The starting design was a 93-residue minibinder directed at ADP-ribose pyrophosphatase from Cyanophyceae. All structures and binding outcomes described here came from computational prediction, and none was measured in an experiment.

Target sequence: MDVPHFTETGRVNPKTAADRMPDVYYAIALDYLVFTCVDLVLLHNNQILLARRNRYPRKTWWVIGGRMVAGEAPLETAQRKAAEEAGLANLDQDRFQFIGVYSTSFAFREQEPICNGSHSVNLTYQVRLTEHEKQSVVLTSSEYESDYQWVDLEHVIHRINPDDSLDQALVAIVHDIKRWG

Starting binder: SNRAVFGTIDEDGNKFAVALEFDEDEDTWVLKKAIIKANGKVTTLEADDDKDDNDDGTKTYTLTDKESGFAIIVTADLDPDNPSAELEPVKLN

Backbone model:
Amino acid sequence: MDVPHFTETGRVNPKTAADRMPDVYYAIALDYLVFTCVDLVLLHNNQILLARRNRYPRKTWWVIGGRMVAGEAPLETAQRKAAEEAGLANLDQDRFQFIGVYSTSFAFREQEPICNGSHSVNLTYQVRLTEHEKQSVVLTSSEYESDYQWVDLEHVIHRINPDDSLDQALVAIVHDIKRWG
Amino acid sequence: SNRAVFGTIDEDGNKFAVALEFDEDEDTWVLKKAIIKANGKVTTLEADDDKDDNDDGTKTYTLTDKESGFAIIVTADLDPDNPSAELEPVKLN
Repeated sequence: MDVPHFTETGRVNPKTAADRMPDVYYAIALDYLVFTCVDLVLLHNNQILLARRNRYPRKTWWVIGGRMVAGEAPLETAQRKAAEEAGLANLDQDRFQFIGVYSTSFAFREQEPICNGSHSVNLTYQVRLTEHEKQSVVLTSSEYESDYQWVDLEHVIHRINPDDSLDQALVAIVHDIKRWG
Repeated sequence: SNRAVFGTIDEDGNKFAVALEFDEDEDTWVLKKAIIKANGKVTTLEADDDKDDNDDGTKTYTLTDKESGFAIIVTADLDPDNPSAELEPVKLN
């Protein structure tokens, strides 16, 4: 299953992923908008890459990914985040398999007002890596602690708190990987 | 980033958060504010210099807000490379 992308003729927005939204506008957007993110499950054999995030909205073991930039197709975001966060440049779009959509309302955020939280809808893809690609992974984002791990799908439950709503989202993703795989 | 945020939620759904800011002149993190969201109201407490040094190198702050009826006990690790904070809300009655 795929997430089709359509572009109306004449659309022009010169902003790109490199154009950082000023914090004041970002905080307002977090109050009023549901953001779309792309998450990326890197899979090798029966193991997925998990890293511990150190920034709100999510400070749990999680997959890589991030916010879509206006004008990007979801697969373009997936390619960009694979390159930016894992060092996996030049993955073709046919390498990404869509596995599900997950909605999360977060209790906290980094931006004032901190306790307003935020809300995102996450389009989640998996990529089956070769051994060479797995060995090439380098996590370069400052939003993760340095200790990432390749975790067997059957053992993910041992890394998380099943009563925590954010960890339940990871359980749902793992369930959907197993169902489609 | 020169800012780090840590929060917790109690069993009644009240939210508590602190913000640490990195002071480049002193090369250390400083607890600047705490936030209490309770009873539909948000209170911001500015930290004063009321802290205790712990044996493990962490610091403990007690921030009290009579208006909300809460205090927050904050145990912070001000490590320049890896700051953290644990928050324990305390109901005042």

The binder met the target with three strands. On the first, R3 formed a salt bridge with target E112, V5 lay against Y56, E110 and I114, and I9 rested on F108, while V5 and G7 made backbone hydrogen bonds to K59 and Y56, respectively. On the second, K15 and A17 touched target F108, and K15 hydrogen-bonded to the backbone of A107 and C115. On the third, K33 paired with target E112, and I35 and K37 leaned on C115.

## Step 1: I35K

With I35K, the binder may well bind the target far less avidly. I35 had rested against target C115, whereas the lysine variant could not be placed reliably on the target. A positive charge may have been unwelcome here, though no contacts were available to confirm it. The starting design remained the parent, the best design so far.

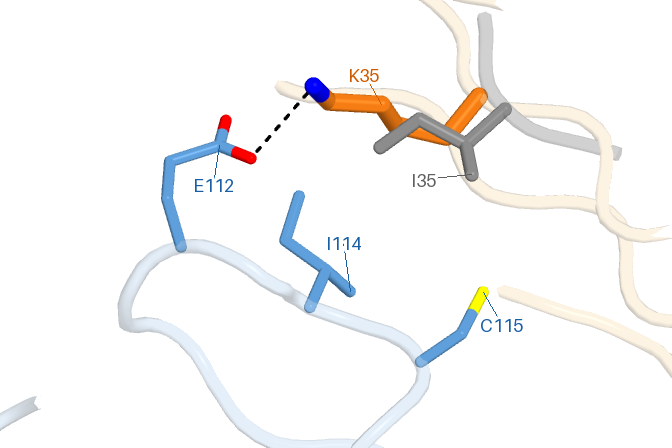
Binder replacement I35K near target E112, I114 and C115, with the old side chain gray, the new one orange and target residues blue. In every panel, a dashed line is a polar contact in that particular model; the text follows the consensus of the predictions, so the two can differ.

## Step 2: G7M

Variant G7M behaved in the prediction as a compromised binder. Glycine had made a backbone hydrogen bond to target Y56; methionine instead pressed against Y56, R58 and F108, and the binder shifted. New contacts formed, but three binder–target links broke: V5 to K59, I9 to F108 and K15 to the A107 backbone. There was apparently no room for the side chain, and the parent was kept.

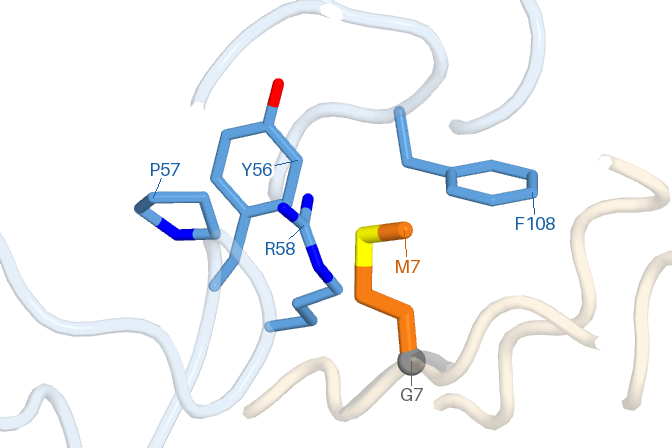
G7M with target Y56, P57, R58 and F108, the old binder overlaid on the new pose.

## Step 3: T8F

T8F likely made the binder neither tighter nor looser than the parent. Both threonine and phenylalanine only grazed target F108. Neighboring side chains on a strand point to opposite faces, so position 8 probably faced away from the surface that I9 engaged. The replacement was not retained.

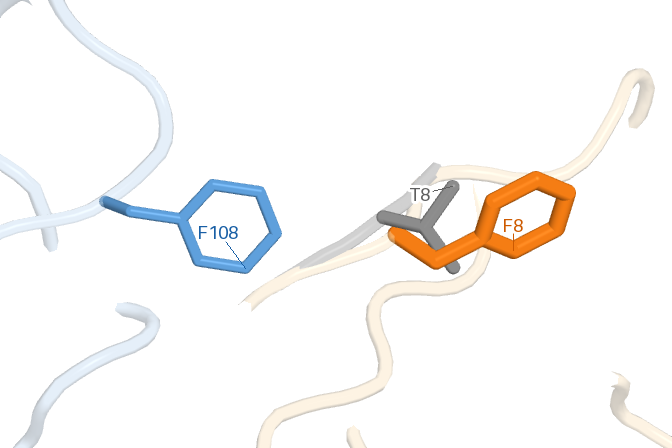
T8F beside target F108.

## Step 4: I36V

Predicted binding improved after I36V. Neither residue made lasting contact with the target, so the effect was presumably indirect, perhaps a resettling of the third strand around the smaller side chain. Binder K37 gained a hydrogen bond to target N116, K33 settled against E112, and A17 traded F108 for I114, while R3 lost its packing with E112. This variant became the parent.

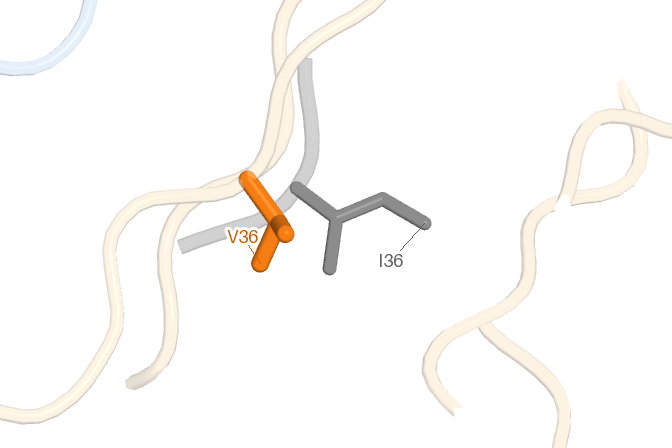
I36V, with no target residue near enough to be drawn.

## Step 5: G7M

When the new parent acquired G7M, the modelled complex became much less stable. Methionine again exchanged the hydrogen bond to target Y56 for contacts with Y56, R58 and F108. The binder moved and lost the same links from V5, I9 and K15, suggesting that I36V had made no extra room. Glycine stayed.

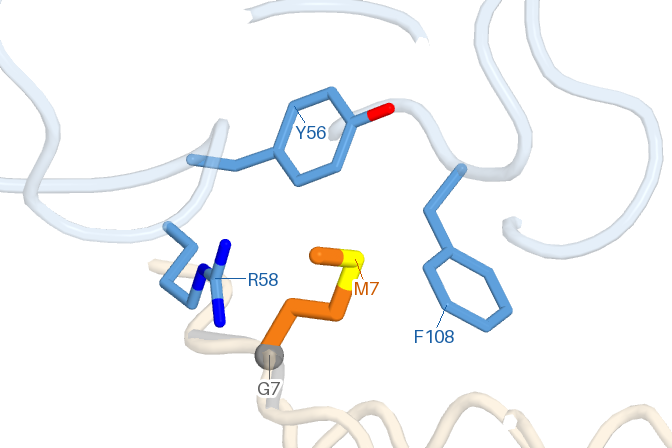
G7M with target Y56, R58 and F108, the old binder superimposed on the new pose.

## Step 6: K37G

K37G was predicted to reduce affinity relative to the parent. Lysine had laid its long chain along target C115 and hydrogen-bonded to N116. Glycine hardly reached C115 and lost the bond, which plausibly explained the decline; binder K33 also lost its packing with target E112. Lysine was kept.

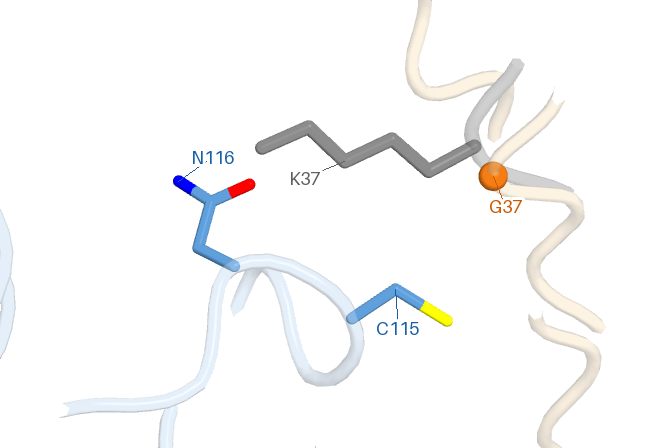
K37G beside target C115 and N116.

## Step 7: S1D

With S1D, the binder may well bind just as before. Serine, in the loop at the start of the chain, only brushed target R55, as did aspartate. The opposite charges might have paired, but no salt bridge formed, perhaps because a chain end is mobile. The parent was unchanged.

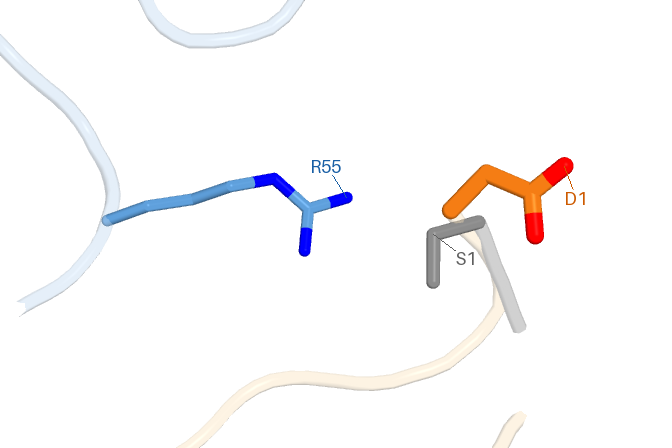
S1D near target R55.

## Step 8: G7I

Variant G7I behaved, in the model, as a severely compromised binder. Branched isoleucine met target Y56 and F108 in place of glycine's hydrogen bond. As with methionine, the binder shifted and the links from V5, I9 and K15 broke. Fresh contacts from A17, I35 and K37 evidently could not compensate, and the variant was dropped.

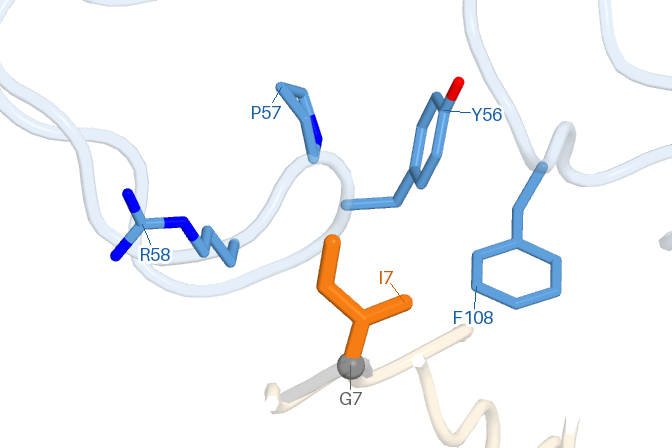
G7I with target Y56, P57, R58 and F108, the old binder laid over the new pose.

## Step 9: V5Y

V5Y likely made the binder looser than the parent. Tyrosine preserved valine's contacts with target Y56 and I114 and the backbone bond to K59, and also reached E110. However, binder R3 lost a hydrogen bond to the E110 backbone. The ring may have crowded that loop, although the contacts did not settle the cause. Valine stayed.

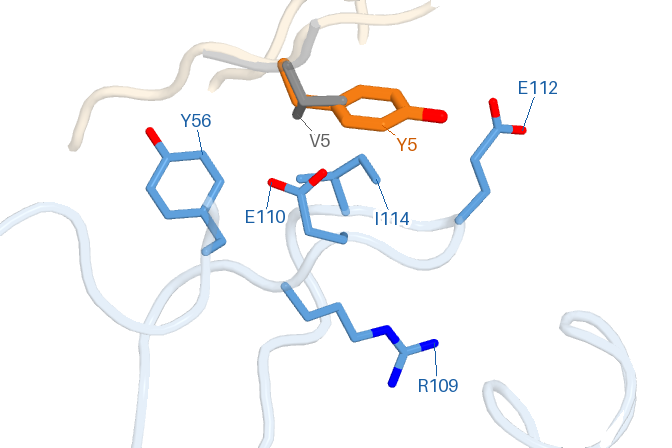
V5Y among target Y56, R109, E110, E112 and I114.

## Step 10: K37N

After K37N, computed binding was reduced. Asparagine still touched target C115 but made no hydrogen bond to N116. Together with K37G, this suggested that the position needed a polar group on a chain long enough to reach N116. The parent was retained.

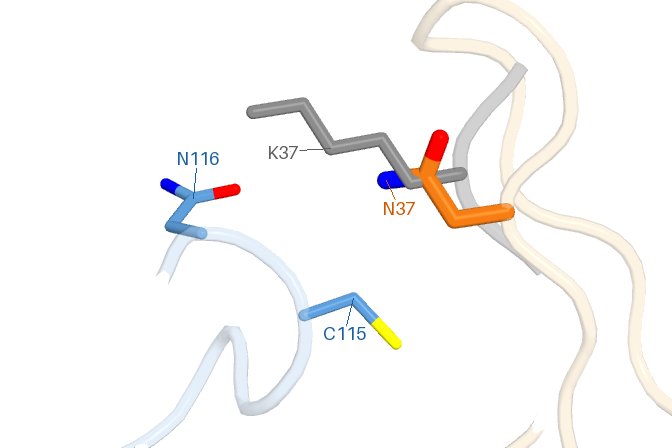
K37N next to target C115 and N116.

## Step 11: K33H

Once the binder acquired K33H, the complex was expected to be more stable. Histidine stayed against target E112, replacing lysine's salt bridge with a hydrogen bond, and binder I35 gained contact with target P113. The compact ring may have let the third strand sit more snugly. This variant, carrying I36V and K33H, became the parent.

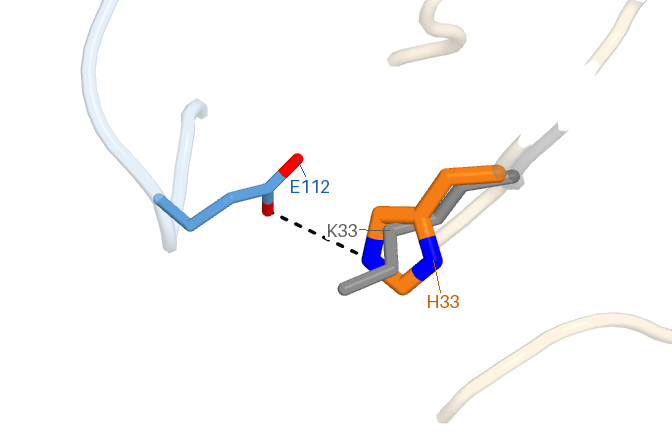
K33H beside target E112.

## Step 12: K37G

K37G, made on this parent, was predicted to reduce affinity sharply. Glycine again gave up the bond to target N116 and most of the contact with C115, and binder I35 lost its recent hold on P113. Binder A17 regained target F108, but that seemingly counted for less than the anchoring of the third strand. Lysine remained.

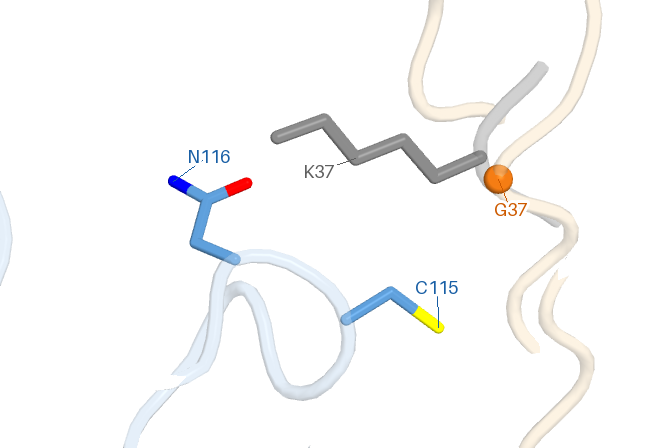
K37G with target C115 and N116.

## Step 13: G7Q

With G7Q, the binder may well bind far less avidly. Where glycine had bonded to target Y56, glutamine left the binder without any dependable placement. A polar side chain thus fared no better than the hydrophobic ones, pointing to size as the likely obstacle. The variant was discarded.

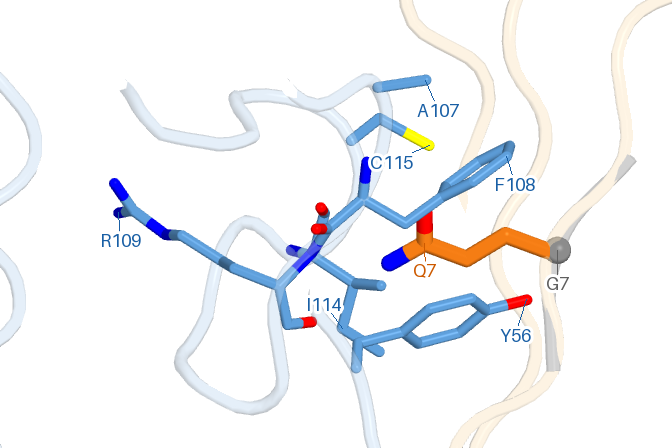
G7Q overlaid on the earlier design's pose, with target Y56, A107, F108, R109, I114 and C115.

## Step 14: V42W

Variant V42W behaved as a much poorer binder in the prediction. Valine, on the fourth strand, had touched target P113; tryptophan covered both P113 and C115. Meanwhile binder I35 lost contact with both, and K37 with C115. The large ring appeared to have displaced its neighbors, and valine was kept.

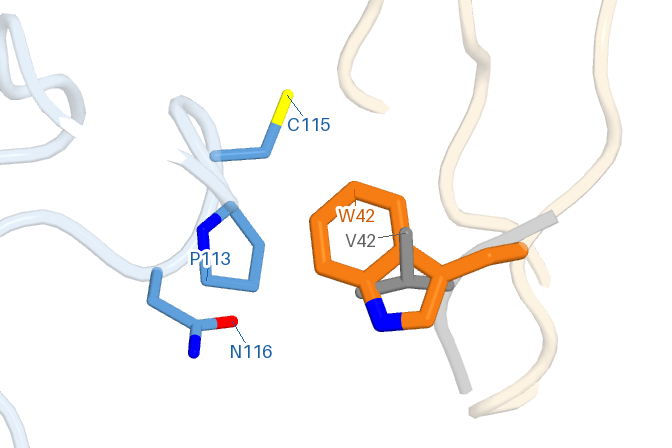
V42W near target P113, C115 and N116.

## Step 15: I35E

I35E likely made the binder tighter than the parent. Glutamate kept isoleucine's contacts with target P113 and C115, added I114, and hydrogen-bonded to the backbone of I114 and C115. These two residues begin a helix, where free amide groups welcome a carboxylate; this could also explain why lysine had fared badly in step 1. Although binder R3 and H33 lost hydrogen bonds to target E110 and E112, respectively, the variant became the parent.

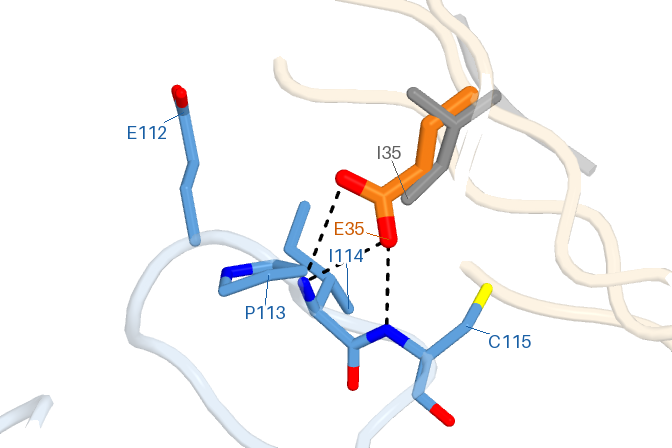
I35E with target E112, P113, I114 and C115.

## Step 16: T8W

Predicted binding after T8W was essentially unchanged. Tryptophan, like threonine and phenylalanine before it, merely skimmed target F108, consistent with a side chain directed away from the interface. The replacement was not adopted.

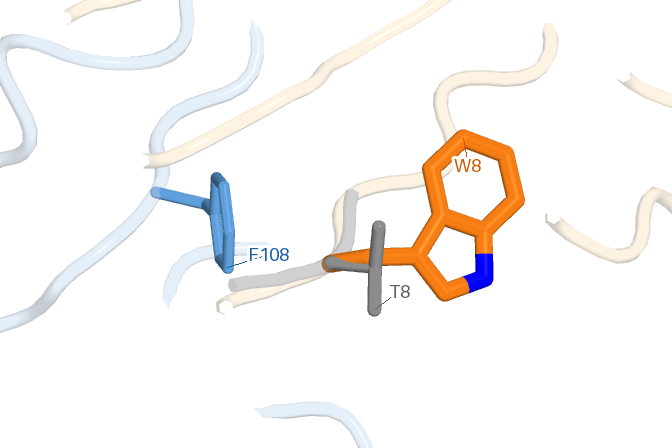
T8W near target F108.

## What the predictions favored

The best design carried K33H, I35E and I36V. It was predicted to bind far better than the starting design, through a confidently modelled interface.

Final binder: SNRAVFGTIDEDGNKFAVALEFDEDEDTWVLKHAEVKANGKVTTLEADDDKDDNDDGTKTYTLTDKESGFAIIVTADLDPDNPSAELEPVKLN

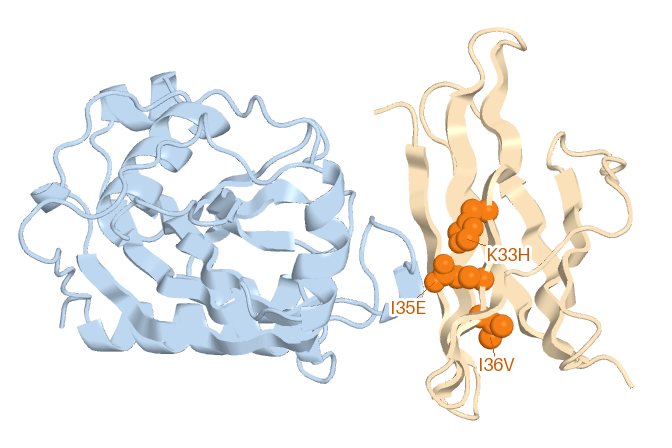
The final complex, with the target pale blue, the binder pale orange and side chains that differ from the start as orange spheres.

The predictions favored a binder that held the target's P113–N116 segment closely. Glutamate at binder position 35 bonded to the backbone there, long lysine at 37 reached across C115 to N116, and compact valine at 42 rested on P113. Histidine at 33 was preferred to lysine beside target E112, and valine to isoleucine at 36, just outside the interface.

Across the first strand, they favored glycine at 7 and valine at 5, beside target Y56. Binder R3, I9, K15 and A17 also carried the interface, through contacts with target E112, F108, A107, C115 and I114, but were never varied. The replacements tried at binder positions 1 and 8 made little difference. The predictions argued against every side chain tried at 7, large rings at 5 and 42, lysine at 35 and short residues at 37.